# Designing an antibody Fv against an Allobranchiibius VOC domain-containing protein

Target sequence: MTQNTEPHAIQGAPSYIELGVEDADRARAFYGALFGWRMNGAAGPGQASTGGLNIGIHDHDPSSLLEVFFTVHDLDSAIAKVAELGGRIVGDIHAESAEFGRWVECDDDQGVRFGLRQPAG

Starting Fv, with heavy and light chains each numbered sequentially: VH: QVQLQQSGAELVRPGTSVKMSCKAAGYNLKYFWIGWIKQRPGHGLEWIGDILLYFGIVNYNEKFKVKATLTADTSSVTAYMQLSSLTSEDSAIYYCTRNWYYLLQYWGQGTLVTVSA VL: DIVMTQSPSSLAMSVGQKVTLSCKSSQSLSNSYGRKAEVAWYQQKPGQSPKMLVYFVSYLASGVPDRFIGSGSGTDFTLTISSVQAEDLADYFCQQEKRFTITFGAGTKLELK

Backbone model:
């Protein structure tokens, strides 16, 4: 049996959400009350596990948007394909911890911001 | 900190081509955008285009798509811009920039191009 | 292309005075669902390369004094210097991006009296 049953490991599946806010403590309070999210750490930026996708929260973010990261198995190939399809990477290409992998932010061919993430391993 | 070192001034004749360079130094930065900006007195700043190092992906301002060719050498972390069919309108200072999103975070010192018969 | 219209084209000020520079875009720069405009302001001192002062409308670049205040939305953007200093003599340019295209205003020249 070789089929990948984890939904977040499938090519193109959403696998992480990053929430950019002005004030992470306010976001912890809002989403804690609304959804019961449990954040790591006591205050400020952090991550929540929702039983599905992990949600990151960072503060001092001028975009003030939710950003979805989609899994790709080969980030370099995906970056080339984004450009071929009329989109563009916009931020730095990051190497992260073994849990998150390499990642980059992109705009699609209509300017919609999203992320690409190649998990480690 | 990224540091951008541009090639020296060029005095060239109309109808020829010129190729200038922008070498990046700093952290391990082989995956980043280098942009190119034209500045003439009385015409302000004009964005020519940008190139993503390593991948060679290029975006051009449509005005410059025929005039400029952007290339890069990943091993030397150097971006290049070639200007073709030079006229007096091409006399300017040309800056390279390190782009973060669409923001011109760091600027090189500029390369003066003078097109003179 | 989006045209960025800066005003005034030049002005002379005394040290300590408040100055406000205007930049107006020919189209709204806010996107459909609230992503903040990628408007920046650059300072260019005589004989030097431009330097980013403000990004995403209102955020200060590293090392920039807090007397520089960016603001605006839609089509109207400003850079305010709350108390002009002698080292603020420069040209100032606004910049926008939409659909991967970057354009600049024509600049405002700030001189001291």
């Amino acid at each position: 049996m070789t089929q990948n049953t984890e939904p977040h490991a499938i090519q193109g599946a959403p696998s992480y959400i990053e929430l950019g806010v002005e004030d992470a403590d306010r976001a912890r309070a809002f989403y804690g009350a609304l959804f019961g999210w449990r954040m790591n750490g006591a205050a400020g930026p952090g991550q929540a596990s929702t039983g599905g996708l992990n949600i990151g929260i960072h503060d001092h973010d001028p975009s003030s948007l939710l950003e979805v990261f989609f899994t790709v198995h080969d980030l370099d190939s995906a970056i080339a394909k984004v450009a071929e399809l009329g989109g563009r990477i916009v931020g730095d290409i990051h190497a992260e911890s073994a849990e998150f992998g390499r990642w980059v932010e992109c705009d699609d061919d209509q300017g919609v911001r999203f992320g690409l993430r190649q998990p480690a391993g | 900190q990224v540091q951008l070192q541009q090639s020296g001034a060029e005095l060239v004749r109309p109808g020829t081509s010129v190729k200038m360079s922008c070498k990046a130094a700093g952290y391990n930065l082989k995956y980043f955008w280098i942009g190119w900006i034209k500045q003439r007195p009385g015409h302000g700043l004009e964005w020519i285009g940008d190139i993503l190092l390593y991948f060679g992906i290029v975006n051009y301002n449509e005005k410059f798509k025929v005039k400029a060719t952007l290339t890069a050498d990943t091993s030397s972390v150097t971006a290049y811009m070639q200007l073709s069919s030079l006229t007096s309108e091409d006399s300017a200072i040309y800056y390279c920039t390190r782009n973060w999103y669409y923001l011109l975070q760091y600027w090189g010192q500029g390369t003066l191009v003078t097109v003179s018969a | 292309d989006i045209v960025m219209t800066q005003s005034p084209s030049s002005l002379a000020m005394s040290v300590g005075q408040k100055v406000t520079l205007s930049c107006k875009s020919s189209q709204s720069l806010s996107n459909s669902y609230g992503r903040k405009a990628e408007v920046a302001w650059y300072q260019q001192k005589p004989g030097q390369s431009p330097k980013m002062l403000v990004y995403f409308v209102s955020y200060l670049a590293s090392g920039v004094p807090d007397r520089f205040i960016g603001s605006g939305s839609g089509t109207d953007f400003t850079l305010t210097i709350s108390s002009v200093q002698a080292e603020d003599l420069a040209d100032y340019f606004c910049q926008q991006e939409k659909r991967f295209t970057i354009t600049f205003g024509a600049g405002t020249k700030l001189e001291l009296k």

All structures and outcomes here were predicted by a model, not measured in a laboratory.

## 1. Heavy Y102L

Heavy Y102L left predicted affinity about the same, and the parent sequence was kept. In CDR-H3, the tyrosine had lain against target R88 and V90 and hydrogen-bonded to D107. Leucine, lacking a hydroxyl, retained only the R88 contact, suggesting that the hydrogen bond was dispensable here.

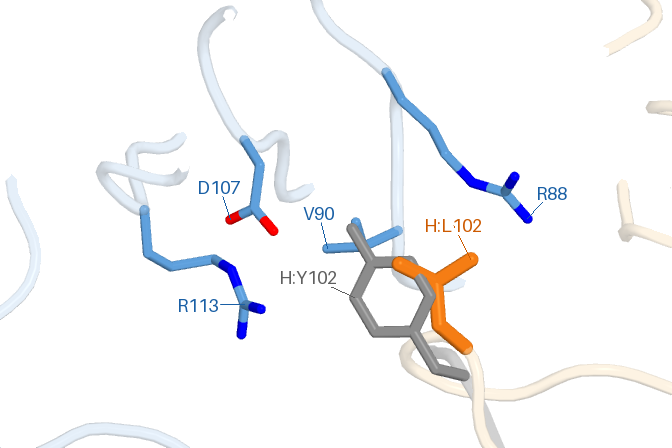
Heavy Y102L near target R88, V90 and D107, with the old side chain gray, the new one orange and target residues blue. Here and below, any dashes link polar atoms that lie close in one sampled model; only those that persist from model to model count as bonds in the text.

## 2. Heavy Y31L, L52Y, R98Y and light Y59L

Heavy Y31L, L52Y and R98Y with light Y59L made binding far less likely, by the model, and were discarded. The original residues had, respectively, touched target I93, touched I89, formed a salt bridge with D92 and rested on P62. The variant could not be placed reliably, so its new contacts were unknown. Losing the charge opposite D92 was one plausible cost.

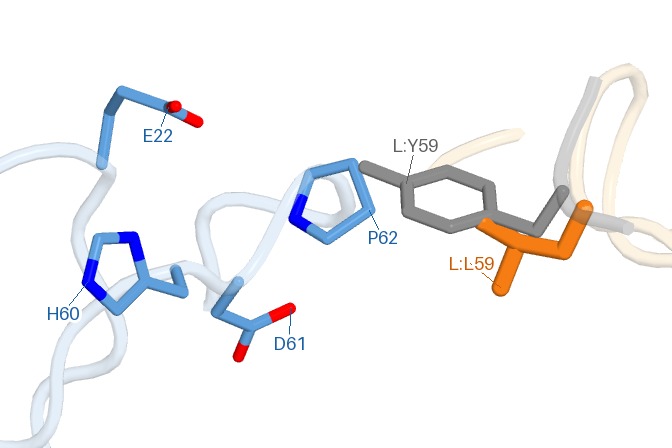
Light Y59L near target E22, H60, D61 and P62.

## 3. Heavy W33I and W100D

Heavy W33I and W100D were expected to reduce affinity and were not kept. Heavy W33, in CDR-H1, had covered target R88 and I89 and hydrogen-bonded to the I89 backbone, while heavy W100 only grazed D92. No dependable complex emerged. An aspartate near target D92 may have been repelled, although neither mutation was tested alone.

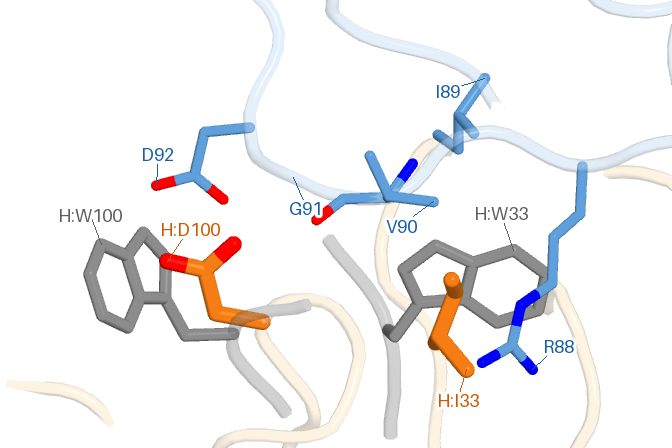
Heavy W33I and W100D beside target residues R88 to D92.

## 4. Heavy Y102H and light E38Y

Pairing heavy Y102H with light E38Y was expected to reduce affinity sharply, so the parent sequence stayed. The binding geometry became uncertain. Besides replacing the tyrosine that bonded to target D107, the pair removed the CDR-L1 carboxylate that formed a salt bridge with target R113. A neutral tyrosine could not supply that charge.

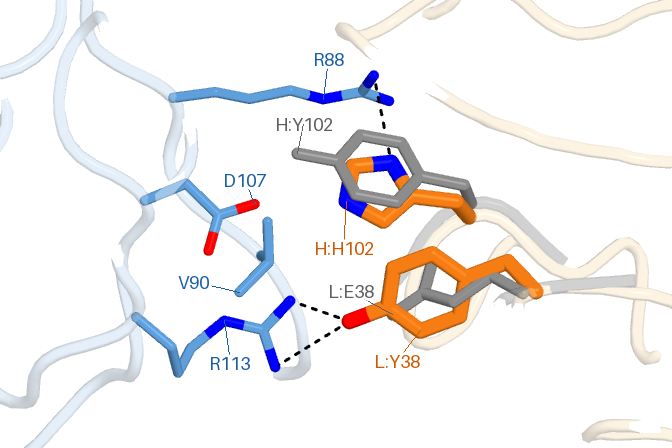
Heavy Y102H and light E38Y near target R88, V90, D107 and R113.

## 5. Heavy Y31I, L52M, R98Y and light F100L

The variant carrying heavy Y31I, L52M, R98Y and light F100L was much less likely to bind, by the model, and was dropped without a credible pose. Light F100, in CDR-L3, had lain across target G87, R88 and D107. The three heavy positions were those changed in variant 2, and both variants gave up the heavy R98 salt bridge to target D92, making it a suspect but not a proven cause.

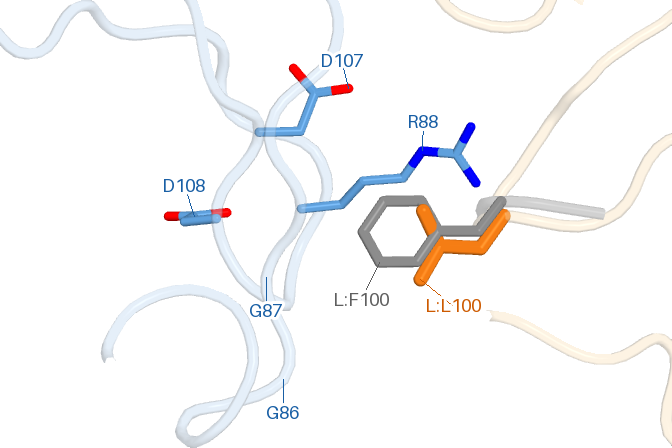
Light F100L, laid onto the earlier design's pose, near target G87, R88 and D107.

## 6. Heavy Y101S, Y102Q and light F56Y, F100Y

Expected affinity fell steeply with heavy Y101S and Y102Q plus light F56Y and F100Y, and none was retained. Heavy Y101 had contacted target V90 and G91 and hydrogen-bonded to E105, while light F56 rested on P62. Serine was probably too short to do the tyrosine's work, but with four aromatic residues altered and no trustworthy pose, the cause remained open.

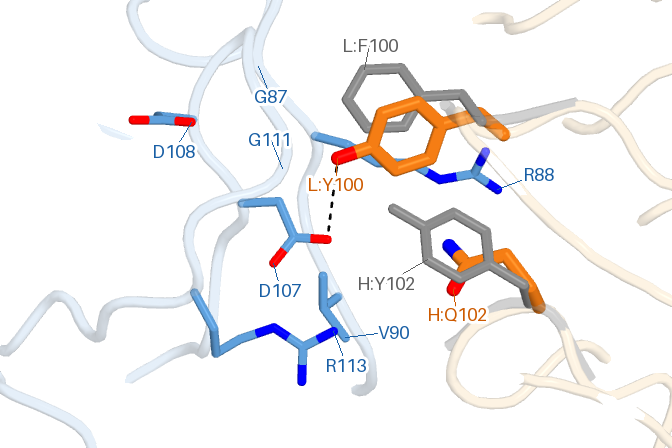
Light F100Y and heavy Y102Q near target R88, V90, D107 and R113.

## 7. Heavy Y102H

Alone, heavy Y102H made binding about as likely as before, by the model, and the parent sequence was unchanged. Like leucine, histidine kept the contact with target R88 and lost those with V90 and D107. This tolerance implicated light E38Y in the large loss of variant 4, at least in that pairing.

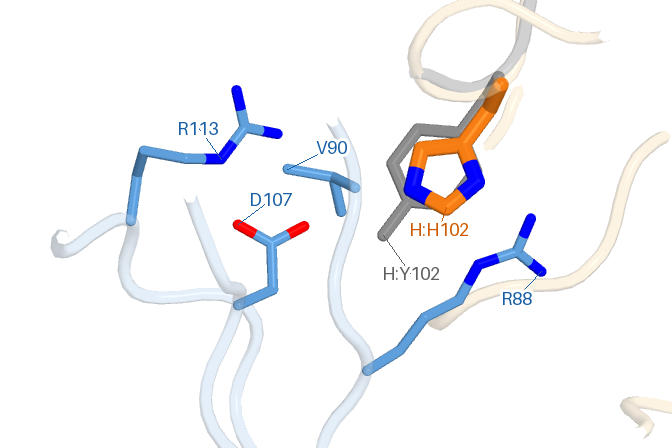
Heavy Y102H near target R88, V90, D107 and R113.

## 8. Heavy F32K, W33I and light K36N, A37S

Heavy F32K and W33I with light K36N and A37S were expected to enhance affinity, and this variant became the parent sequence. Heavy F32 had made no stable target contact, whereas the lysine formed a salt bridge with target D92. Heavy I33 only brushed I89 and V90, giving up the tryptophan's hydrogen bond. Light N36 loosened the contact with P62, and light position 37 stayed out of contact.

A second positive charge at D92 was a plausible source of the gain, though it was not isolated. The result also showed that heavy W33 was replaceable in this setting.

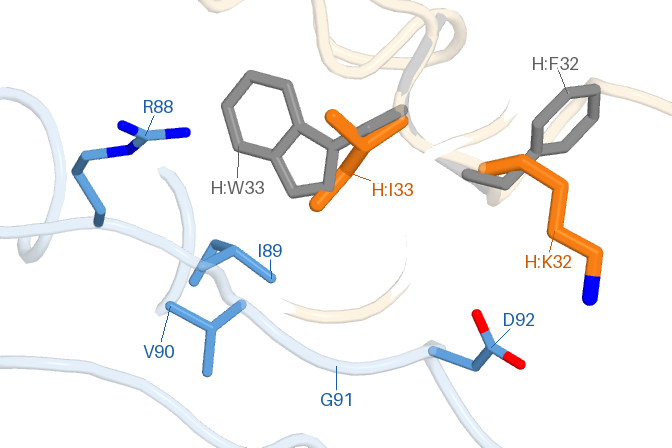
Heavy W33I and F32K beside target residues R88 to D92.

## 9. Heavy I33N and L52F

With heavy I33N and L52F, the Fv was far less likely to bind, by the model, and both were rejected. Both original side chains had been near target I89, with heavy L52 in CDR-H2 pressed against it. No reliable arrangement was predicted. Asparagine may have been too polar for this nonpolar patch, or phenylalanine too bulky.

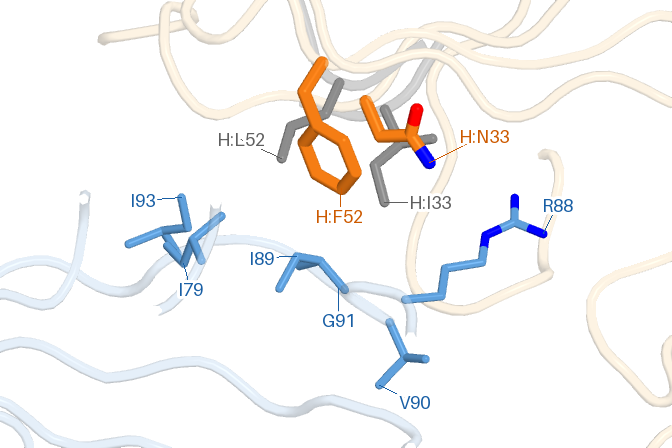
Heavy L52F and I33N near target I79, I89, V90 and I93.

## 10. Heavy Y101H

Heavy Y101H was expected to enhance affinity and entered the parent sequence. Histidine preserved the tyrosine's packing and backbone hydrogen bond with target V90, as well as its hydrogen bond to E105. It lost the G91 contact but added a hydrogen bond to R113. A compact ring that can both donate and accept hydrogen bonds appeared to suit these oppositely charged strand residues.

Elsewhere, heavy Y31 gained a backbone hydrogen bond with target I93. Heavy N59 gained a hydrogen bond to target R88, which lost its salt bridge with heavy D50.

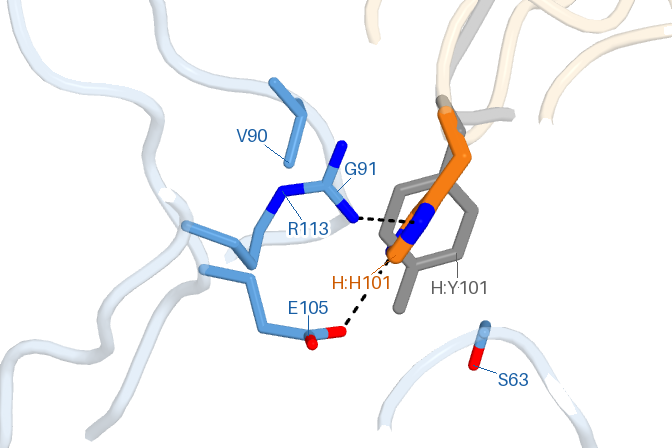
Heavy Y101H near target V90, G91, E105 and R113.

## 11. Heavy Y31I, Y102V and light F56V, F100L

Combining heavy Y31I and Y102V with light F56V and F100L made binding much less likely, by the model, and the variant was set aside. The four rings had covered, respectively, target I93, V90, P62 and S63, and the surface around R88 and D107. Smaller aliphatic side chains may have left gaps, but the modelled complex was too uncertain to show them.

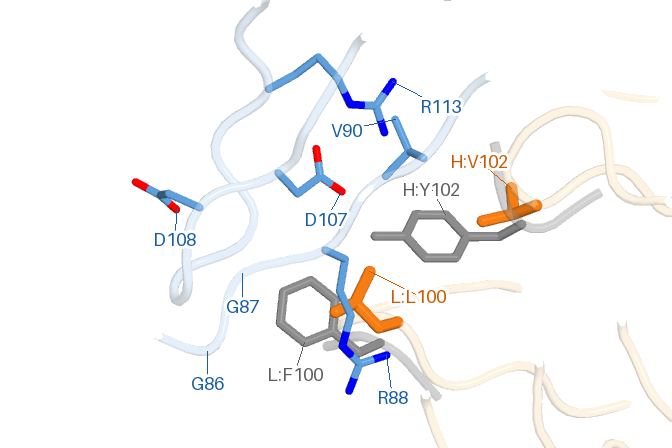
Light F100L and heavy Y102V, laid onto the earlier design's pose, near target R88, V90 and D107.

## 12. Heavy F55L and light Y33N

Heavy F55L with light Y33N was more likely to bind, by the model, and both mutations were carried forward. Leucine kept the phenylalanine's contacts with D76 and I79 on the target helix but released I93. Neighboring heavy Y54 then settled against D76 and I93 and hydrogen-bonded to D76, perhaps because it had more room. Light position 33 merely traded a faint contact with target V112 for one with L65. The two contributions were not separated.

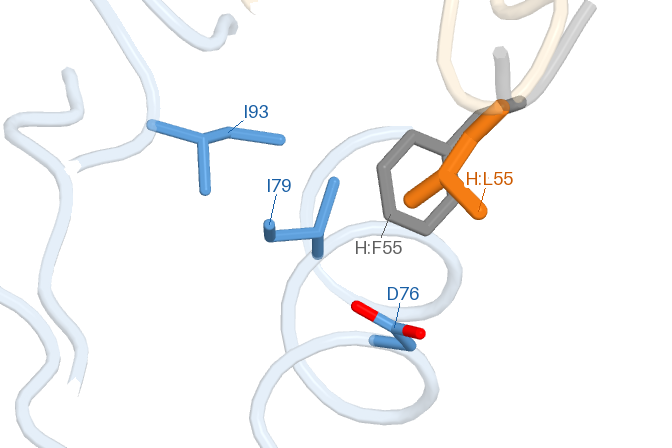
Heavy F55L near target D76, I79 and I93.

## 13. Light V39L and T101P

Light V39L and T101P brought a large drop in expected affinity and were discarded. Neither position held a steady target contact before or after. Yet light E38 lost its salt bridge with target R113, light F100 left D107, and heavy L52 left I89, despite new CDR-H1 contacts at G91 and D92. Each mutation adjoined a contacting residue, so added bulk or proline's constrained backbone may have reshaped the light loops.

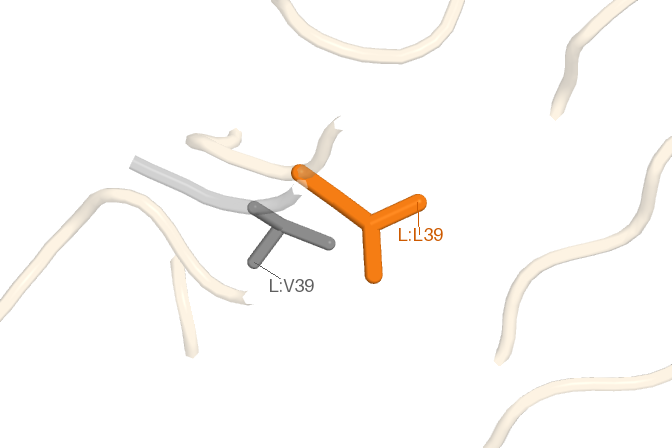
Light V39L, with no target residue close enough to be drawn.

## 14. Light N36Y

Light N36Y had no clear effect on expected affinity, and the parent sequence was retained. Asparagine had skimmed target P62 and S63, whereas tyrosine lay firmly on P62. Aromatic rings often stack well on proline, but light F56 and Y59 already covered this one, so another may have added little.

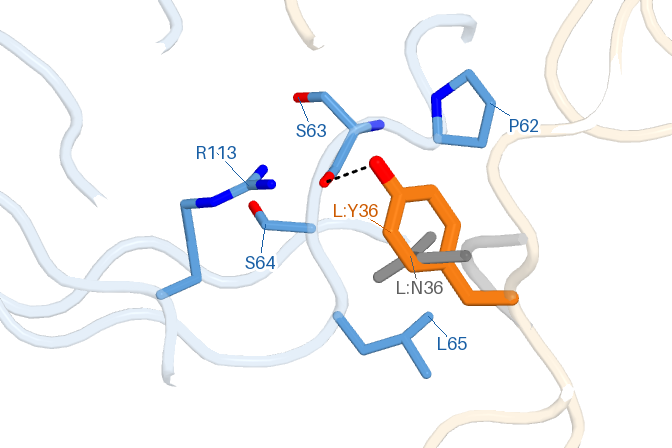
Light N36Y near target P62, S63, L65 and R113.

## 15. Heavy Y54R and light R35K

Heavy Y54R with light R35K was far less likely to bind, by the model, and was rejected. The new arginine replaced the tyrosine's hydrogen bond and packing at target D76 with a salt bridge, but lay near target R102. The lysine gave up the old contact with L65 and paired with D107, close to target R113. Each new salt bridge thus came with a like charge nearby, which may have offset its benefit.

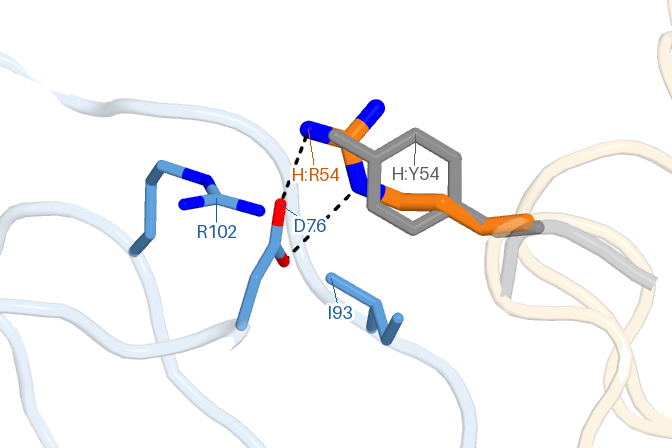
Heavy Y54R near target D76, I93 and R102.

## 16. Heavy Y31H and Y102T

Heavy Y31H and Y102T were expected to reduce affinity greatly and were not adopted. The tyrosines had covered target I93 and V90, respectively, and the smaller, polar replacements yielded no convincing pose. Heavy position 102 had tolerated other mutations in the starting design, which cast some suspicion on Y31H, but threonine was never tested alone.

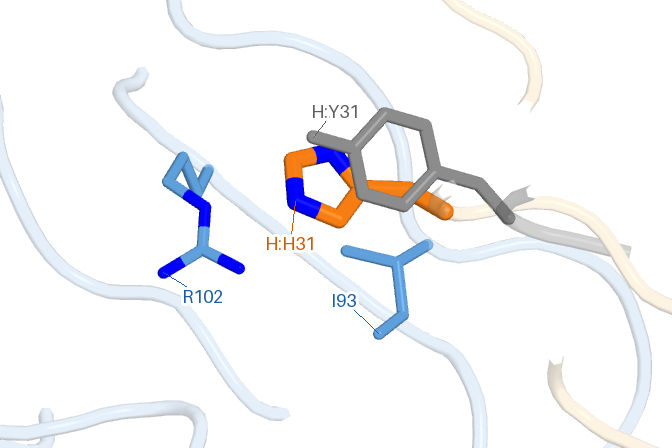
Heavy Y31H near target I93 and R102.

## The final design and what the target favors

Variant 12 was the best overall, carrying heavy F32K, W33I, F55L and Y101H and light Y33N, K36N and A37S. It was far more likely to bind than the starting Fv, by the model, although its interface was predicted with only moderate confidence.

Final sequence: VH: QVQLQQSGAELVRPGTSVKMSCKAAGYNLKYKIIGWIKQRPGHGLEWIGDILLYLGIVNYNEKFKVKATLTADTSSVTAYMQLSSLTSEDSAIYYCTRNWHYLLQYWGQGTLVTVSA VL: DIVMTQSPSSLAMSVGQKVTLSCKSSQSLSNSNGRNSEVAWYQQKPGQSPKMLVYFVSYLASGVPDRFIGSGSGTDFTLTISSVQAEDLADYFCQQEKRFTITFGAGTKLELK

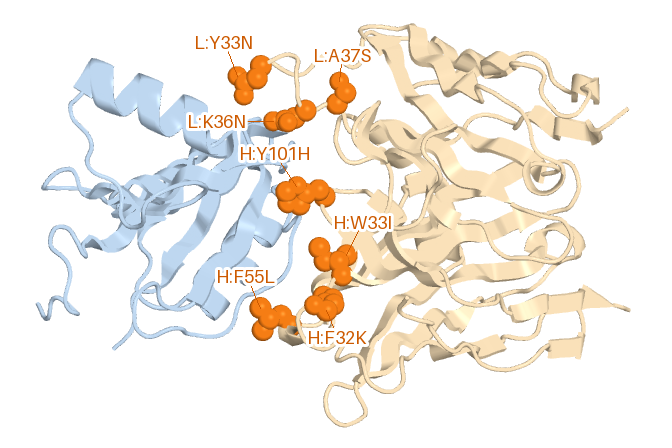
The final complex, with the target pale blue, the binder pale orange and side chains that differ from the start as orange spheres.

The predictions favored a binder that gripped the target loop from R88 to I93. Heavy Y31 and H101 supplied backbone hydrogen bonds, aliphatic heavy I33 and L52 covered I89, and positive heavy K32 and R98 paired with D92. On the target strands, the favored partners were histidine at heavy 101 for E105 and R113, and an acid at light 38 for R113. The helix accommodated heavy Y54 at D76 and aliphatic heavy L55 and I57 at I79. Light F56 and Y59 provided aromatic cover for target P62, and light F100 for R88 and D107.

Heavy 102 and light 36 tolerated the single mutations tried. On evidence mostly from combined mutations, the predictions disfavored removing the charges facing target D92 and R113, shrinking several contacting rings at once, placing positive groups beside target arginines, and disturbing the residues that support the light loops.